User: The target is an ANTAR domain-containing protein from Streptomyces.

Target sequence: MDDTLNGTRAGTAVHSVPARGRLLDRIGELQTEIGQLEEAIVSHAVIDQAIDVIISLGGLRPDQGFGVLREVSQHTNTKLRQVCEQIVGWVQGGELSDEVRSALGRALIAPRSS

Starting nanobody, numbered sequentially: AVQLQASGGGFVQPGGSLRLSCAASGFTNSKSGMGWFRQAPGKEREFVSYIVDILRLTYYADSVKGRFTISRDNSKNTVYLQMNSLRAEDTATYYCAKARYLGQVEEEDHYDYWGQGTQVTVSS

The two are predicted to dock like this:
């Protein structure tokens, strides 16, 4: 708790971080939290969309579909979200990078262990 | 209705070549995989080769790698199997089939449409 009772203030001092200063800091914190939550929501959505693509194309269970995406991410050294973004964009008319396309084909052809 | 017509079989001497065709109608490709299978008399049907355009992927059974090449001409909605360096053990009825899914390509029950076979006989 800021000690505003000490805050003798001339209205310009940084130490007059009274209720207004704490309020502005809190608004900034909430705006940061909102941005982080929005980014997490987008990330989960694209991963879920990519899983749906993979299970539909491969006739797989959802856990197997995630496994395919993880294998592609690992073999291409590409972040999972980036792989998923490519896959979702690809079914909408975009392209897969050659590495992702090759790894995806390999993962879909390979025997499923689980 | 989906229909597949395989053709191009015949008699050939060992070491010879043949090109099989599988003309498709009732679907246009893009996301469909296509496979070739073969069955010799008294044997179970076995996987030969697979192609799917959207992954630019071809895949072959070990017994035919390096000798057989699968390709597709989308303007004719036709898949080809170029068979080179033929051997007596390649003698079989060859079938083309449309995959339901992209994975598990060697399993017959993942193919929902099958063409009538075309006979390939390799004999000295």
């Amino acid at each position: 708790m800021d000690d505003t009772l000490n805050g003798t203030r001339a209205g310009t001092a940084v130490h007059s971080v009274p209720a207004r200063g704490r309020l502005l800091d809190r608004i900034g914190e909430l705006q940061t939290e909102i941005g982080q939550l929005e980014e997490a929501i987008v990330s989960h959505a694209v991963i879920d969309q990519a899983i749906d693509v993979i299970i539909s194309l491969g006739g797989l269970r959802p856990d197997q579909g995630f496994g395919v995406l993880r294998e592609v991410s690992q073999h291409t050294n590409t972040k999972l979200r980036q792989v998923c973004e490519q896959i979702v964009g690809w079914v909408q008319g975009g392209e897969l990078s050659d590495e992702v396309r090759s790894a995806l084909g390999r993962a879909l052809i390979a025997p499923r262990s689980s | 209705a989906v229909q597949l017509q395989a053709s191009g079989g015949g008699f050939v001497q060992p070491g010879g070549s043949l090109r099989l065709s599988c003309a498709a109608s009732g679907f246009t490709n893009s996301k469909s995989g296509m496979g070739w299978f073969r069955q010799a008399p008294g044997k179970e049907r076995e996987f030969v080769s697979y192609i799917v355009d959207i992954l630019r992927l071809t895949y072959y059974a070990d017994s035919v790698k390096g000798r057989f090449t699968i390709s597709r001409d989308n303007s004719k909605n036709t898949v080809y199997l170029q068979m080179n360096s033929l051997r007596a053990e390649d003698t079989a009825t060859y079938y083309c089939a449309k995959a339901r899914y992209l994975g598990q390509v060697e399993e017959e029950d993942h193919y929902d449409y099958w063409g009538q076979g075309t006979q390939v006989t390799v004999s000295s």

Advisor: All structures and changes in binding here are predictions, not measurements.

User: What do Y50V in the nanobody's CDR2 and V105L in its CDR3 do together?

Advisor: Predicted binding is improved, and both carry forward. Each position still touches target I109, and L105 adds a backbone hydrogen bond to it, while binder G103 gains one to target G58. A smaller residue on one side of I109 and a longer one on another may fit better, though this pair cannot separate their effects.

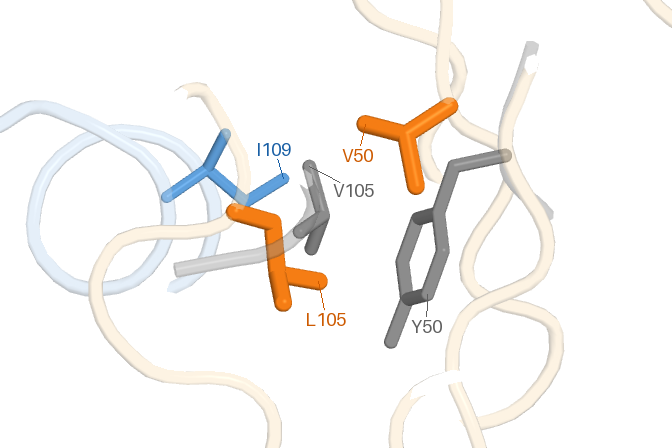
Y50V and V105L around target I109, with old side chains gray, new ones orange and target residues blue. Throughout, dashed lines are the polar contacts of just the one model drawn; some don't hold up in repeat predictions, and the text doesn't count them.

User: From there, what about V50Y with R56K in CDR2?

Advisor: This variant is a poorer predicted binder. Y50 touches target I109 as valine does, but K56 lacks arginine's salt bridge to target D98 and its backbone hydrogen bond to target R101. CDR3 also loses backbone bonds to target G58 and L108. Either substitution could be responsible.

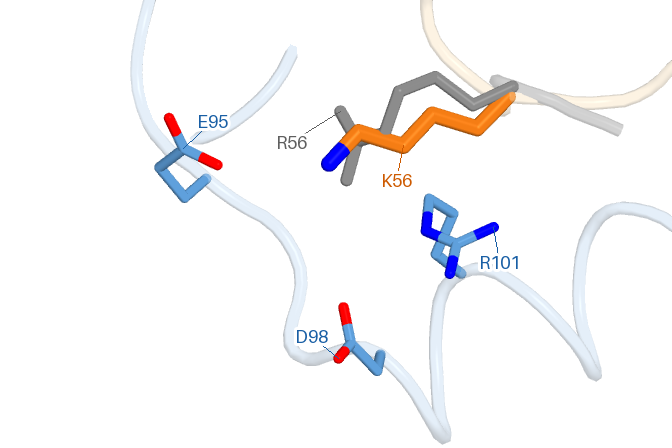
R56K beside target E95, D98 and R101.

User: How does L102H in CDR3 fare?

Advisor: Predicted binding is reduced. Histidine keeps leucine's packing and backbone hydrogen bond with target L57, but other contacts go, including the bond from binder G103 to target G58. A polar ring may suit this hydrophobic neighbor less well.

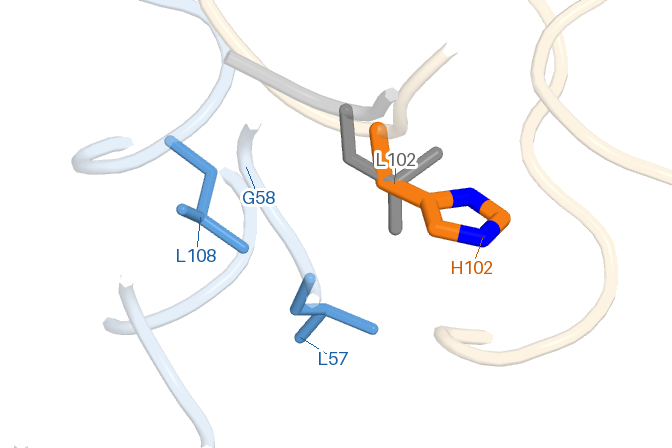
L102H with target L57, G58 and L108.

User: And R56K alone?

Advisor: Predicted binding is essentially unchanged, so R56 stays. Lysine still lies against target R101, and losing the backbone bond there and the salt bridge to target D98 has little net effect. That points to V50Y as the likelier cause of the earlier pair's decline.

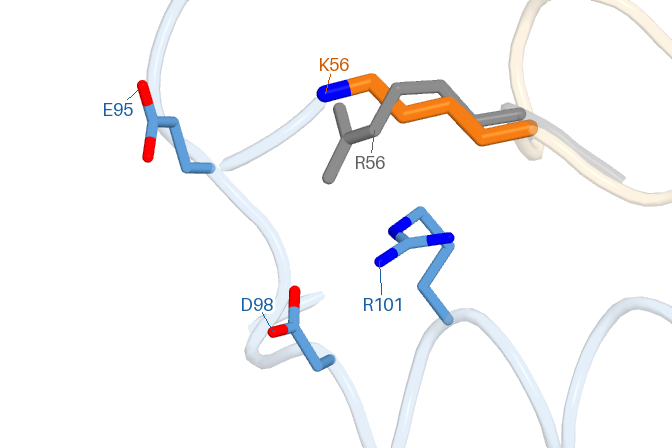
R56K alone, near target E95, D98 and R101.

User: What if that position becomes aromatic, with R56Y?

Advisor: The predicted effect is neutral, and R56 again remains. Tyrosine rests on target R101, giving up the salt bridge to target D98 but also removing a positive charge close to R101. Those changes may offset each other.

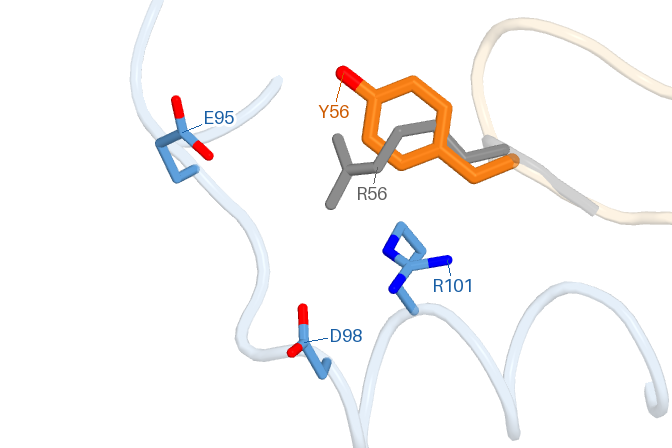
R56Y near target E95, D98 and R101.

User: What does L105N do?

Advisor: Predicted binding is sharply reduced. Leucine packs against target I109 and bonds to its backbone, whereas the asparagine variant cannot be placed reliably on the target. Its contacts are therefore unknown, but a polar amide is plausibly a poor partner for isoleucine.

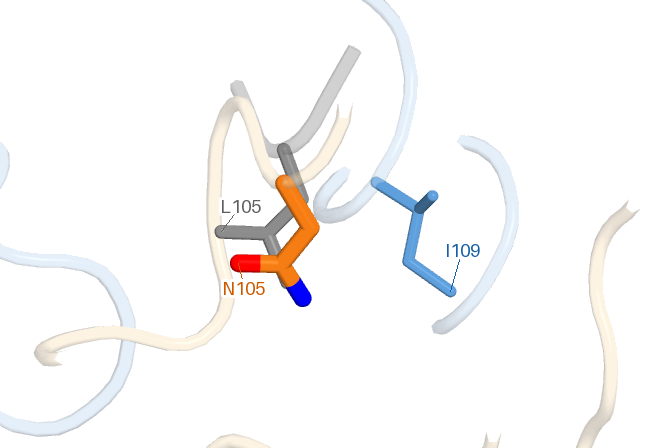
The L105N substitution and target I109.

User: How about L55Y in CDR2 with Q104E in CDR3?

Advisor: The predicted effect is strongly negative. Y55 keeps target W90 and reaches target L57, but loses leucine's packing and backbone bond with target R101. E104 retains its backbone bond to target L108 while shifting from target R112 to L60 and P111. Both sites rearrange, so neither can take the blame alone.

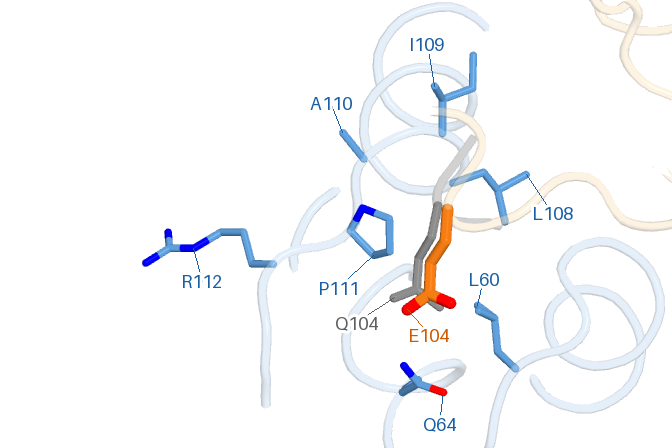
Q104E among target L60, Q64 and L108 through R112.

User: What happens with G103A in CDR3?

Advisor: It gives a better predicted binder and joins V50 and L105 in the best design so far. Glycine's backbone hydrogen bond to target G58 gives way to alanine packing against that residue, and binder Y59 gains a bond to the backbone of target G105. The methyl group may fill a small space or steady the loop.

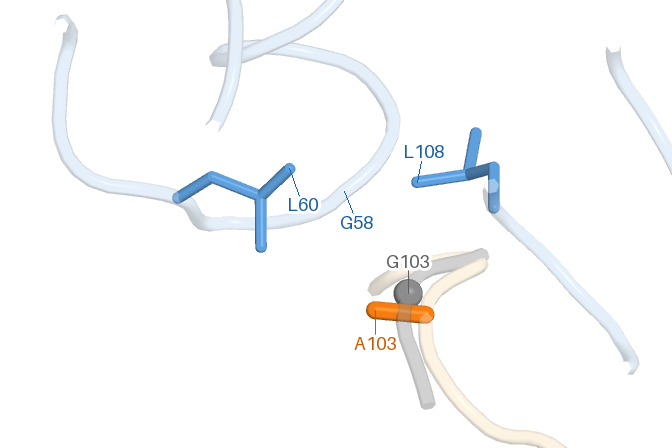
G103A beside target G58, L60 and L108.

User: On that design, what do L55G and L105I do?

Advisor: Predicted binding is greatly reduced. No reliable pose emerges to compare with L55 against target W90, R101 and L104, or L105 against target I109. Glycine removes a hydrophobic side chain and isoleucine branches closer to the backbone, and either could spoil the fit.

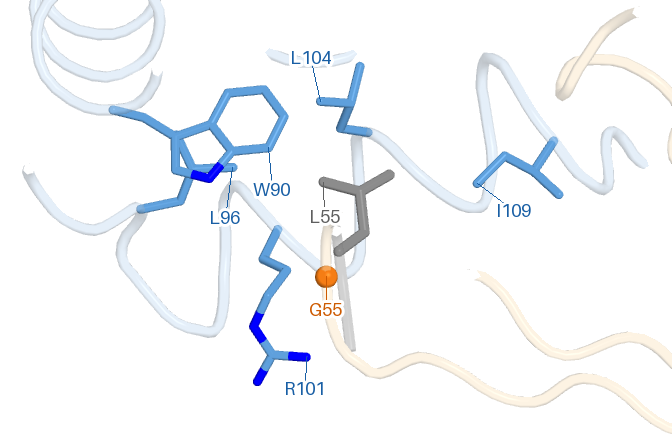
L55G overlaid on the earlier design's pose, with target W90, L96, R101, L104 and I109.

User: What about K31V in CDR1 with Y101I in CDR3?

Advisor: The pair makes a poorer predicted binder. V31 settles against target L57, which lysine only grazes, and I101 covers target G58 and G59 as tyrosine does. These contacts do not explain the decline.

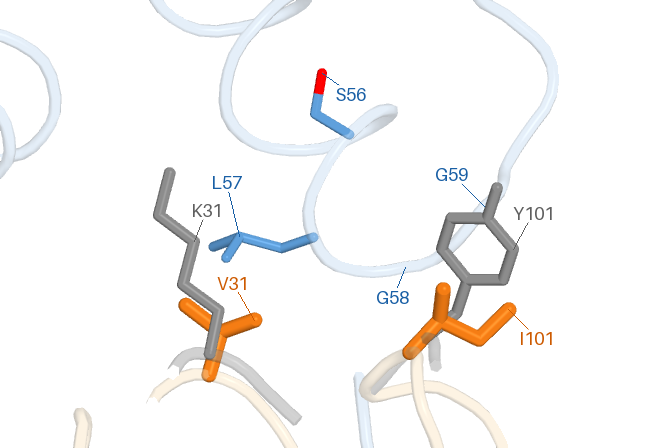
K31V and Y101I along target S56 through G59.

User: And Y101F with L105V?

Advisor: The predicted effect is negative. F101 preserves the ring's contact with target G58 and G59. V105 still touches target I109 but loses the backbone bond, and CDR2 loses hydrogen bonds to target R101 and G105. The contacts cast more suspicion on valine, without isolating it.

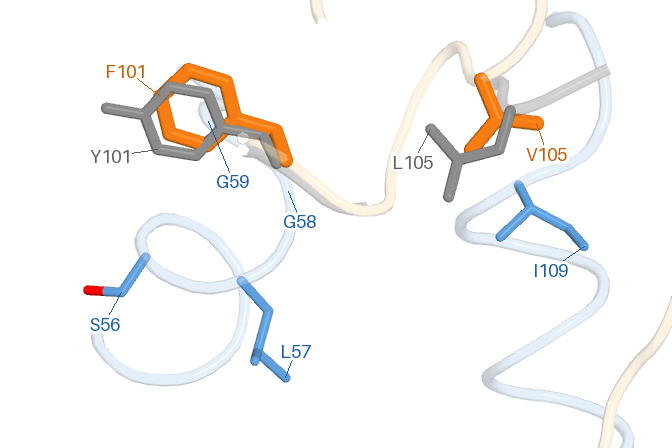
Y101F and L105V with target S56 through G59 and I109.

User: How do I54Y in CDR2 and Y101A fare together?

Advisor: Predicted binding is reduced. Y54 keeps target W90 and adds target L57, while A101 holds target G58 but no longer reaches G59. A flat ring may cover these glycines better than a methyl group can, although the added bulk at binder position 54 could also matter.

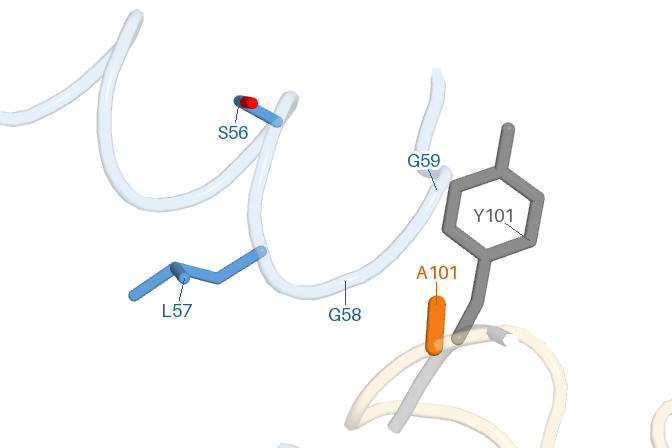
Y101A beside target S56 through G59.

User: What does L105V do by itself?

Advisor: It yields a much poorer predicted binder. Valine stays against target I109 without the backbone bond, and CDR2 again loses its bonds to target R101 and G105. With the asparagine result, this suggests that leucine's shape matters as well as its hydrophobicity. Why the loss is milder alongside Y101F is unclear.

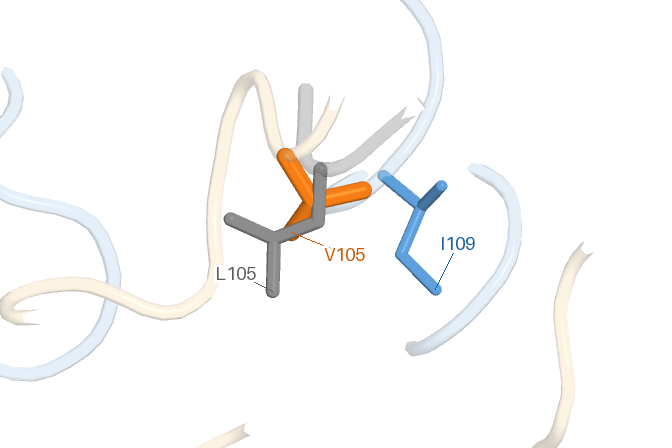
L105V next to target I109.

User: And L55Y by itself?

Advisor: Predicted binding is reduced. Leucine sits among target W90, R101 and L104, whereas tyrosine moves to target G105, L108 and I109 and loses the backbone bond to R101. The larger ring probably does not fit the space that leucine occupies.

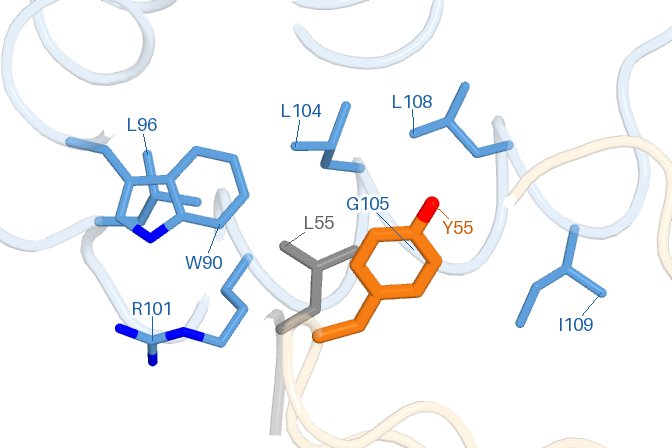
L55Y with target residues including W90, R101, L104, G105, L108 and I109.

User: What is the effect of V52D in CDR2?

Advisor: Predicted binding is about the same, so V52 stays. Aspartate touches target I109 just as valine does, while binder I54 picks up target L57 and binder L102 picks up target L108. The position may be exposed enough to tolerate a charge.

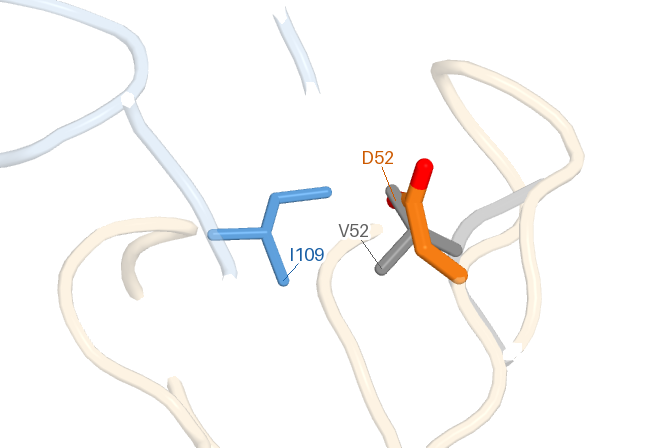
V52D beside target I109.

User: What about L57F in the binder's CDR2?

Advisor: The predicted effect is positive, and F57 enters the best design so far. Where leucine touches target R101, phenylalanine spreads across target S102, G105, R106 and I109. Binder Y59 shifts from target G105 to R106. Because G105 has no side chain, it likely leaves a shallow hollow on the helix that a ring can cover.

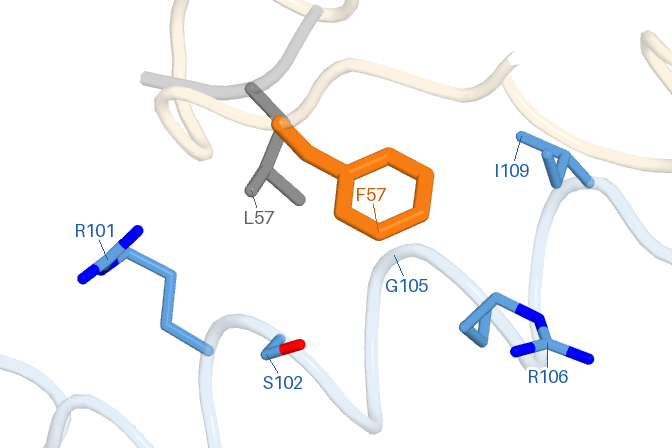
L57F against target R101, S102, G105, R106 and I109.

User: With that in place, how does E106I in CDR3 fare?

Advisor: Predicted binding is effectively unchanged, and E106 is retained. Both residues bond to the backbone of target I109 and lie against target I109 and P111. A backbone bond needs no particular side chain, which may explain why the charge is dispensable.

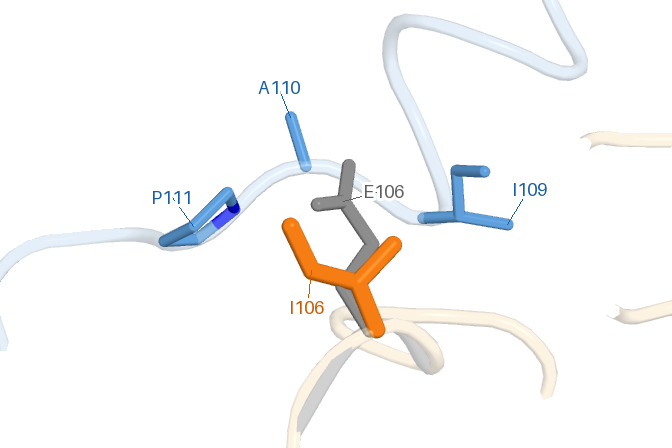
E106I near target I109, A110 and P111.

User: What happens with L55N?

Advisor: The variant is a far poorer predicted binder. Asparagine keeps target W90 but loses leucine's contacts with target R101 and L104, and binder R56 also leaves R101. Since the two side chains are similar in size, this site appears to need a nonpolar one.

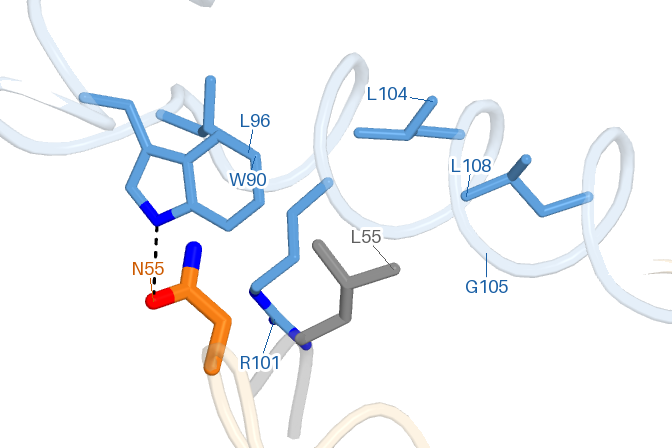
L55N among target W90, L96, R101, L104, G105 and L108.

User: And A103T?

Advisor: The predicted effect is negative. Threonine keeps alanine's contacts with target G58 and L60 and adds a hydrogen bond to the backbone of target L108. However, binder F57, Y59 and Q104 lose their packing against target S102, I109 and R112, respectively. There may be room for a methyl group here but little more.

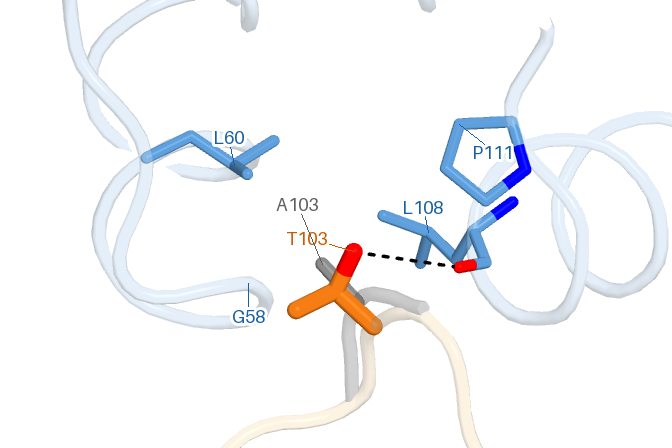
A103T with target G58, L60, L108 and P111.

User: Which design is best overall?

Advisor: The one carrying Y50V, L57F, G103A and V105L, a far better predicted binder than the starting nanobody.

Its sequence: AVQLQASGGGFVQPGGSLRLSCAASGFTNSKSGMGWFRQAPGKEREFVSVIVDILRFTYYADSVKGRFTISRDNSKNTVYLQMNSLRAEDTATYYCAKARYLAQLEEEDHYDYWGQGTQVTVSS

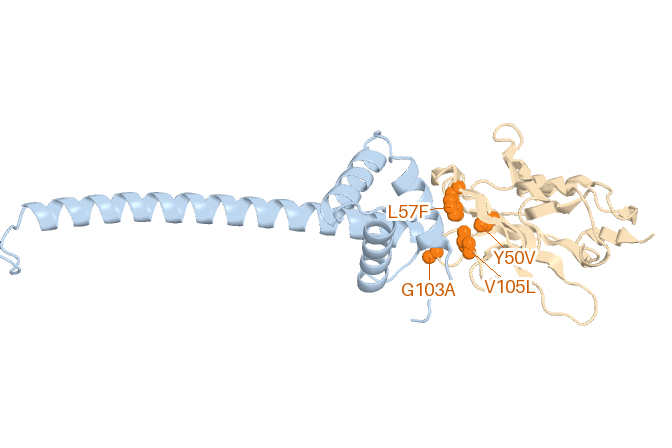
The whole final complex, with the target pale blue, the binder pale orange and the side chains from Y50V, L57F, G103A and V105L as orange spheres.

User: What does this target want from a binder?

Advisor: The predictions favor closely fitted hydrophobic side chains together with backbone pairing. In CDR2, that means leucine at 55 against target W90, R101 and L104, and phenylalanine at 57 over the helix around target G105. In CDR3, it means leucine at 102 against target L57, alanine at 103 by target G58 and L60, and leucine at 105 on target I109, with the loop's backbone bonding to target L57, L108 and I109. Valine at 50 and tyrosine at 101 also look preferable, though that evidence comes from paired substitutions.

Binder positions 52, 56 and 106 tolerate the replacements tried, even when the charge changes. The predictions argue against polar side chains in place of the leucines at 55, 102 and 105, and against tyrosine at 55, threonine at 103 and valine at 105.